# An antibody Fv against a Flavobacterium DUF4252 protein

The binder covered a surface made mostly of β-strands and their connecting loops, where hydrophobic side chains lay among charged and polar ones. This surface belonged to a DUF4252 domain-containing protein from Flavobacterium. All structures and outcomes described here were computed, not measured.

Target sequence: MKKLYFIVTLLFLSTATFAQSDAILNFRQVVKEIPNQFDNLKKDLLQDNTEKNYKLYSSKIEDMPISKTIISISPKDGHVYIVTFNVEQMDSMMLRIFGSISQQYINELNEMVKSGNYKGRDYNSNGESITELTDAKDQLVLQYISSSKEHVLIFYGALTK

Starting Fv: VH: EVQLQQSGPELVKPGASVKMSCKASGYTSTNYNSNWVKQSHGKSLEWIGRIDPSDGEIFYNQKFKGKATLTVDKSSRTAHMELRSLTSADSALYFCVRTYDRPYLPRDYWGQGTTVTVSS VL: DILLTQSPAILSVSPGERVSFSCRASQSKYVIIHWYQQRTNGSPRLVIKYNDWVASGIPSRFSGSGSGTDFTLSINSVESEDIADYYCQQYAVDGTTFGGGTKLEIK

Computed backbone of the complex, before any changes:
Amino acid sequence: MKKLYFIVTLLFLSTATFAQSDAILNFRQVVKEIPNQFDNLKKDLLQDNTEKNYKLYSSKIEDMPISKTIISISPKDGHVYIVTFNVEQMDSMMLRIFGSISQQYINELNEMVKSGNYKGRDYNSNGESITELTDAKDQLVLQYISSSKEHVLIFYGALTK
Amino acid sequence: EVQLQQSGPELVKPGASVKMSCKASGYTSTNYNSNWVKQSHGKSLEWIGRIDPSDGEIFYNQKFKGKATLTVDKSSRTAHMELRSLTSADSALYFCVRTYDRPYLPRDYWGQGTTVTVSS
Amino acid sequence: DILLTQSPAILSVSPGERVSFSCRASQSKYVIIHWYQQRTNGSPRLVIKYNDWVASGIPSRFSGSGSGTDFTLSINSVESEDIADYYCQQYAVDGTTFGGGTKLEIK
């Protein structure tokens, strides 16, 4: 009984620590793939409409228990990497873990702006708080969209020239 | 908050056409596509098609090509659907639906529906 | 043919019982399933998205599961406000398909 209790506790702590570490590493890995339009991250072709040039892929980066990921290609938005977090359905422990992860995302966004390679801005729209990053060519690079219901990270693949 | 107001019920004769409207408030049109869905009495929901208000791109369900025509007036935030060559099979409840323009991220808002009755 | 098959057509249960709605897809890969609730004289509303995520504003007694060709919506303790028709939907970038629906009744 006591050994099983300790094993469950250690797995729980390990899972939380692993999720936070993965979130930062995954974020940086996706940022690194922006110039390559996420080509090295595309895994399974989920949907294909060749006539309208729409495609959806899964990601080689596995989802955390609290997230879902899709990579989309469209004429309108180009190549887009989307991670969604269902905040409303998180219990109190998941919310604590996600709160730490979301703060680390904000820290990473701030470091990207401090690098001088990106400009950031914040605004509100339709009950959502939005943080956007653009590059030196004023191209949209990243959006972090948050509400009490969900958070969404959207990475935009670089456009040629 | 997004709200959709559809035009009122239509009683029409076979062979005629009907054009219904769906007006939106509370969001920017660039983030949402206009969709239409048919619900026949005792039948499942059928997606008719969608139109992107930013560039006018349209997808139709093959079953409704030639029957339905989708348009959007971006300045008034109003979407329209015209059904032509009406028959009794077209008698149904028609919903407008605004969906987020990301294919994976399903956020949708449904209108109250427009009843179309094709009388004999 | 319809790509999504829902069964049964009618579920009749007592308040507080667990109920499960079945949706079968005609193909096993590349399926993203959403579930909608439609109350009498109401518009459909999203209750489960992306197979197993409970939609915003939906009570936690709702859950979704499934993969491949078989998908399930469950309510673990049915309440009177849950009386409605339930539809599964397959999302695709070039279109969408709804199942035939399952009516939930309370005895």

Binder residues carry HC or LC for the heavy or light chain, and residues without a prefix belong to the target. Numbering is sequential along each chain and follows no antibody scheme.

## CDR-L3 beside target N49

Trial 1 made LC A92→D in the starting design, where the alanine only grazed Q47. Relative to the start, the edit was predicted to favor complex formation. The aspartate lay against N49 and hydrogen-bonded to it, probably a better match for that amide than a methyl group, although CDR-H3 contacts also shifted. This variant became the working design.

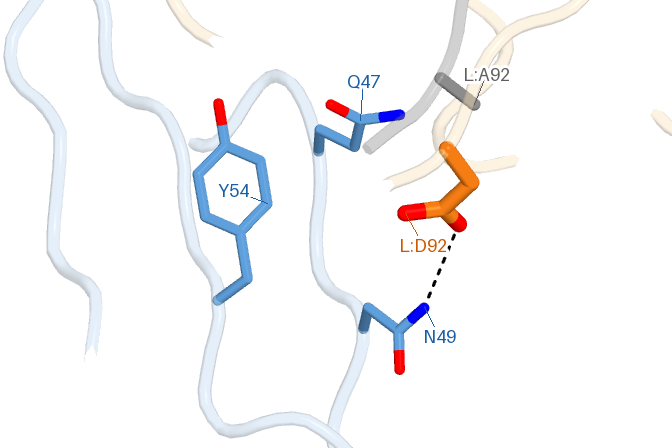
LC A92→D near Q47, N49 and Y54, with the old side chain gray, the new one orange and target residues blue. Each close-up shows one of several predicted models, with close polar atoms joined by dashes; the discussion ignores those that don't recur across predictions.

## CDR-H3 and the acidic pair

Trial 2 made HC R107→Y, replacing an arginine that formed salt bridges with E128 and E150. The edit was expected to weaken binding greatly and was dropped. The complex could not be modelled with confidence, so the loss of charge pairing was only a likely cause.

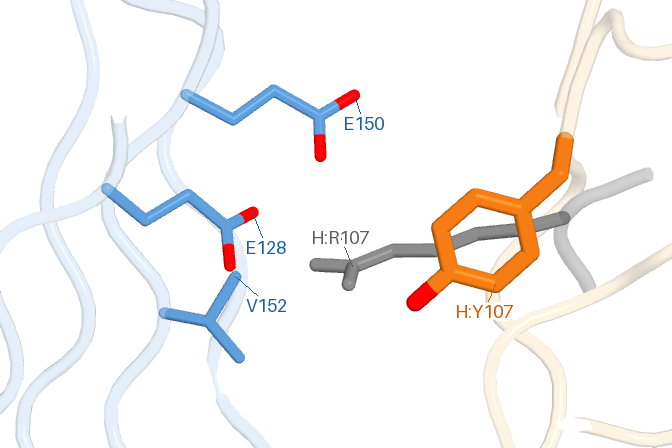
HC R107→Y with target E128, E150 and V152.

Trial 3 replaced the same salt-bridging arginine through HC R107→G. Predicted affinity was severely compromised, and the arginine stayed. Again no reliable binding geometry emerged. Neither a large ring nor the absence of a side chain was tolerated, which suggested that charge mattered more than size.

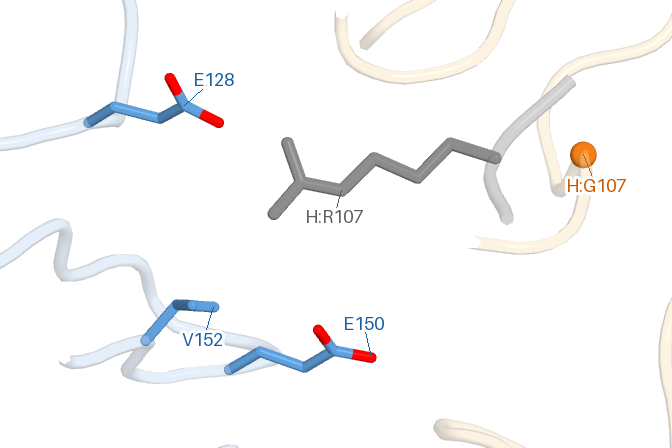
HC R107→G with target E128, E150 and V152.

## CDR-L1 along target L45 to D48

Trial 4 made LC Y30→P, where the tyrosine rested against L45, Q47 and D48. Compared with the working design, the edit seemed to favor the modelled complex, and it was kept. Proline retained those contacts, added L46 and formed a backbone-to-backbone hydrogen bond with D48. Nearby, LC K29 reached D48 and LC I32 gained a backbone hydrogen bond with Q47. The rigid proline may have shaped the loop to pair with the target strand.

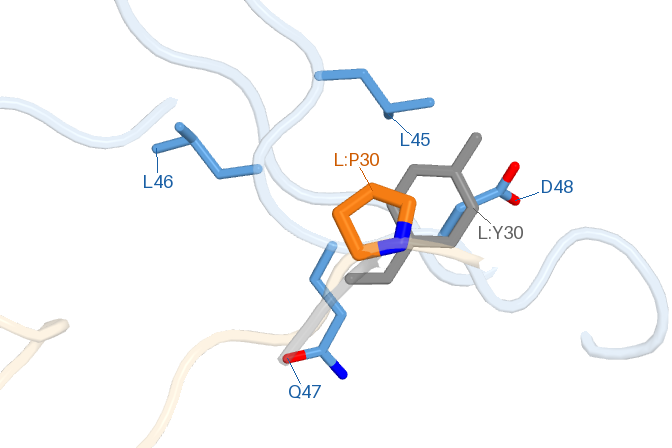
LC Y30→P with target L45, L46, Q47 and D48.

## Light-chain contacts at target K68 and N49

Trial 5 made LC Y50→R, replacing a ring that lay against K68 and I70. Binding was expected to weaken, and the edit was set aside. Arginine still touched I70 but no longer K68, plausibly because the positive charges repelled each other.

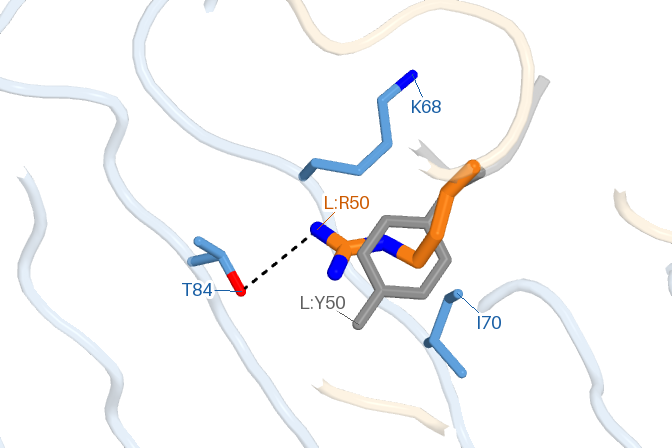
LC Y50→R with target K68, I70 and T84.

Trial 6 made LC D52→W at an aspartate that formed a salt bridge with K68. Computed affinity fell sharply, so the aspartate stayed. Tryptophan lay against the lysine, but nonpolar contact apparently could not make up for the lost charge pair.

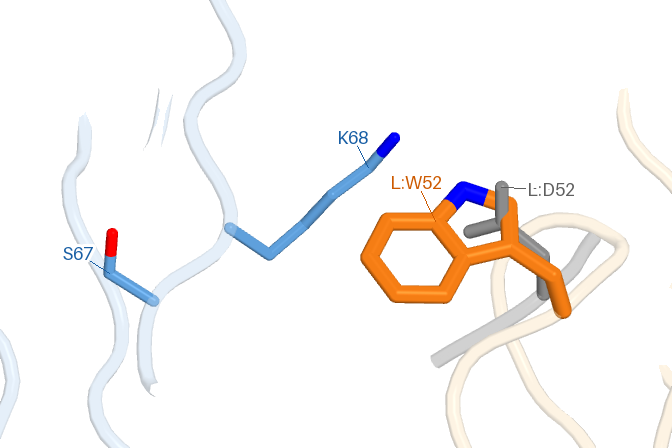
LC D52→W with target S67 and K68.

Trial 7 made LC D92→Y, replacing the aspartate that touched and hydrogen-bonded to N49. Relative to the working design, this was predicted to disfavor complex formation, and it was not kept. Tyrosine only brushed N49 and made no hydrogen bond to it, supporting the idea that a short acceptor suited this spot.

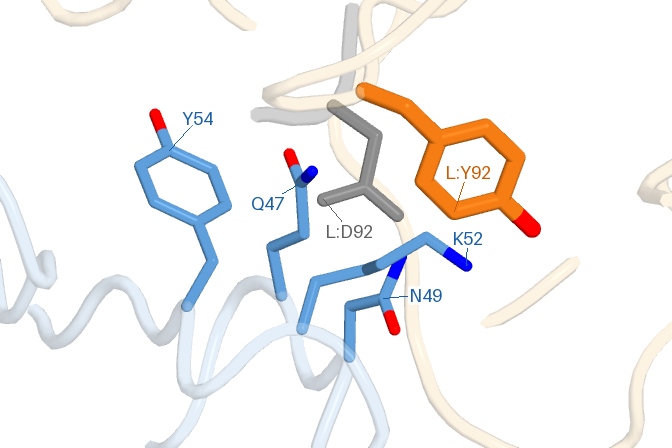
LC D92→Y with target Q47, N49, K52 and Y54.

Trial 8 made LC Y50→H at the tyrosine lying on K68 and I70. The edit was expected to leave binding about as it was, and tyrosine was retained. Histidine made only glancing contact with either residue. Close packing here therefore seemed dispensable, which pointed to charge as the trouble with arginine.

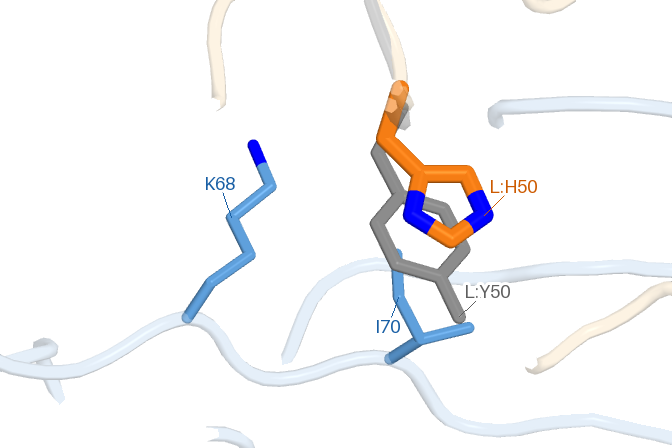
LC Y50→H with target K68 and I70.

## CDR-H3 and the neighboring light-chain loops

Trial 9 made HC R107→Q, again at the arginine bridging E128 and E150. Predicted affinity was compromised, and the edit was dropped. Glutamine scarcely reached either glutamate. It cost less than tyrosine or glycine, but a long, neutral polar side chain apparently could not replace the positive charge.

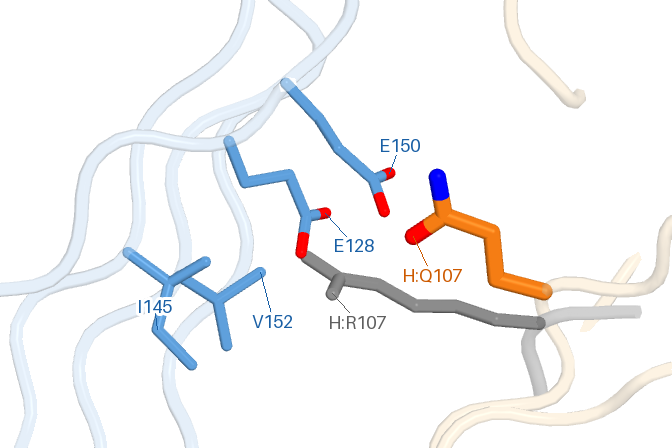
HC R107→Q with target E128, I145, E150 and V152.

Trial 10 made LC V31→I, where the valine backbone hydrogen-bonded to the backbone of L46. Modelled complex formation seemed essentially unaffected, and the working design kept valine. Isoleucine touched Q47 in place of that bond, while HC D55 gained a salt bridge with K76. The gains and the loss may have balanced.

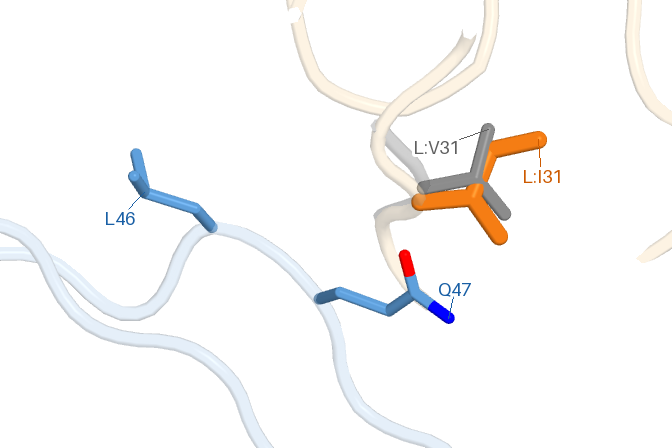
LC V31→I with target L46 and Q47.

Trial 11 combined HC R102→E, LC I32→V and LC S56→N. The arginine had hydrogen-bonded to Y156. The isoleucine had touched L46 and L56 and made a backbone hydrogen bond with Q47. The serine had rested on K149 and hydrogen-bonded to its backbone and to N86.

Together, the edits were expected to leave binding much the same, and the set was not adopted. HC E102 had no persistent target contact, LC V32 added packing against Q47, and LC N56 touched N86 without the serine's hydrogen bonds. Opposing effects may have cancelled, but this trial could not separate them.

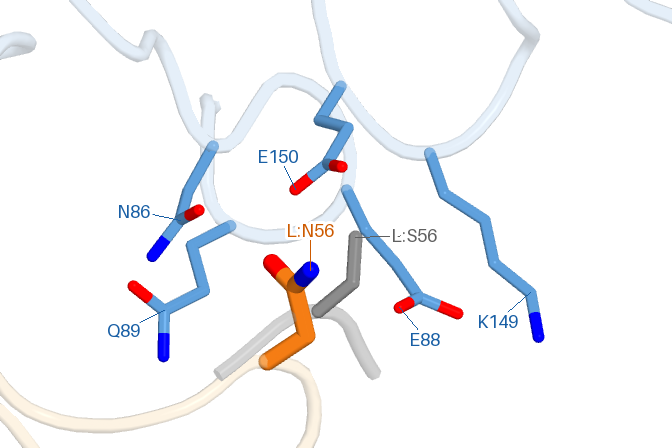
LC S56→N with target N86, E88, Q89, K149 and E150.

Trial 12 made HC P103→F at a proline that lightly touched Y54. The edit lowered computed affinity and was discarded. Phenylalanine found no lasting partner, and its neighbors HC R102 and HC Y104 lost their contacts with Y156 and S72, respectively. The proline had probably helped hold CDR-H3 in shape.

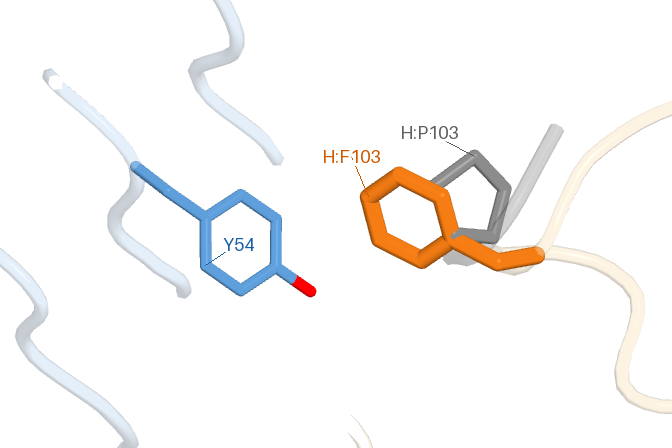
HC P103→F with target Y54.

Trial 13 made LC I32→V alone, at the isoleucine that touched L46 and L56 and had a backbone hydrogen bond with Q47. Relative to the working design, it was predicted to favor complex formation and was carried forward. Valine preserved those interactions and also nestled against Q47, perhaps because the smaller branched side chain fitted the strand more easily. This suggested that the other two edits in trial 11 had jointly offset its benefit.

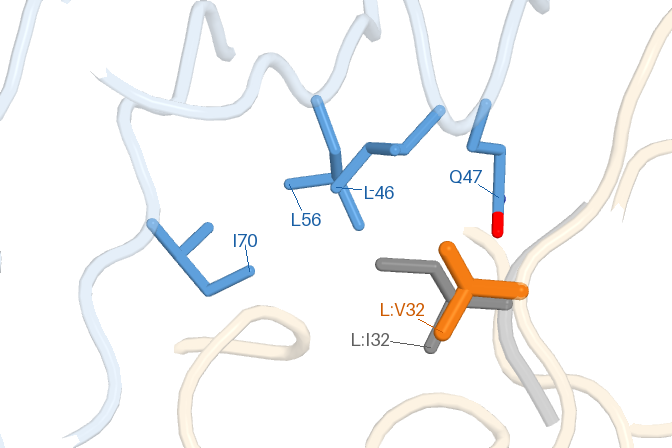
LC I32→V with target L46, Q47, L56 and I70.

## CDR-L2 around target N86

Trial 14 combined HC N31→D, LC W53→F and LC V54→L. The asparagine had no stable target contact, the tryptophan lay across I66, S67, K68 and N86, and the valine just reached N86. The combination was expected to improve binding, and all three edits were kept.

LC F53 held the tryptophan's contacts and added T84. LC L54 made a backbone hydrogen bond with N86 and touched Q89, while HC D31 still had no regular partner. A closer fit of CDR-L2 was a plausible reason, though no single edit could be credited.

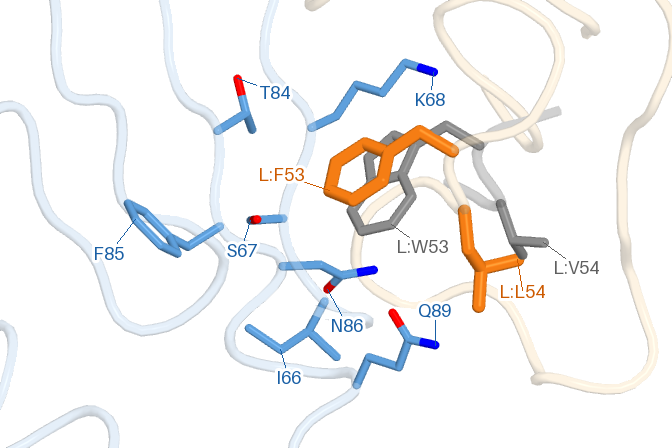
LC W53→F and LC V54→L with target I66, S67, K68, T84, N86 and Q89.

Trial 15 made LC A55→L, where alanine formed a backbone hydrogen bond with N86. Predicted affinity was reduced, and alanine stayed. Leucine kept that bond, but LC K49 lost its salt bridge with E150, LC F53 lost I66 and LC L54 lost Q89. The extra bulk may have displaced the loop, at a cost that new CDR-H3 contacts did not repay.

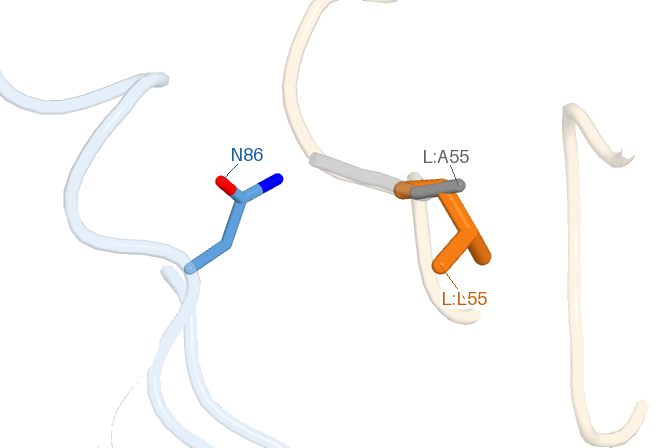
LC A55→L with target N86.

Trial 16 made LC F53→L, replacing the ring that covered I66, S67, K68, T84 and N86. Against the working design, the edit seemed to disfavor the modelled complex strongly, and it was rejected. Leucine reached only K68 and T84, and hydrogen bonds from LC V31 to L46 and from LC S56 to K149 disappeared. This patch probably needed a broad, flat side chain, which both phenylalanine and tryptophan supplied.

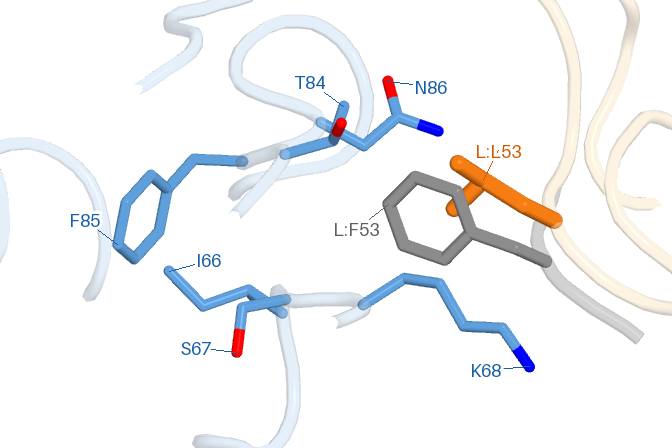
LC F53→L with target I66, S67, K68, T84 and N86.

## The whole interface

The best design came from trial 14 and was predicted to bind far better than the start. It carried HC N31→D together with LC Y30→P, LC I32→V, LC W53→F, LC V54→L and LC A92→D.

Final Fv: VH: EVQLQQSGPELVKPGASVKMSCKASGYTSTDYNSNWVKQSHGKSLEWIGRIDPSDGEIFYNQKFKGKATLTVDKSSRTAHMELRSLTSADSALYFCVRTYDRPYLPRDYWGQGTTVTVSS VL: DILLTQSPAILSVSPGERVSFSCRASQSKPVVIHWYQQRTNGSPRLVIKYNDFLASGIPSRFSGSGSGTDFTLSINSVESEDIADYYCQQYDVDGTTFGGGTKLEIK

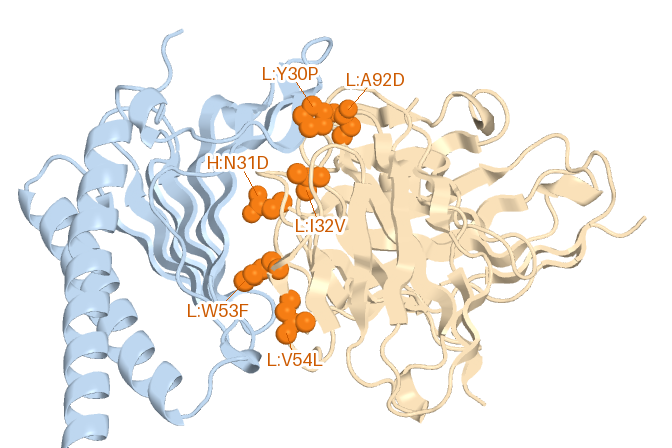
The final complex, with the target pale blue, the binder pale orange and side chains that differ from the start as orange spheres.

The predictions favored a binder anchored by a positive HC R107 against E128 and E150, a negative LC D52 against K68, and an aromatic ring at LC 53 spanning I66, K68 and N86. Along the target stretch from L46 to N49, they preferred compact residues: a rigid proline at LC 30, a small branched valine at LC 32 and a short hydrogen-bond acceptor at LC 92. Histidine at LC 50 and isoleucine at LC 31 were tolerated without gain.

They argued most strongly against removing either anchoring charge or the ring at LC 53. They also disfavored a positive charge at LC 50 beside K68, and bulky replacements for LC A55, LC D92 or HC P103.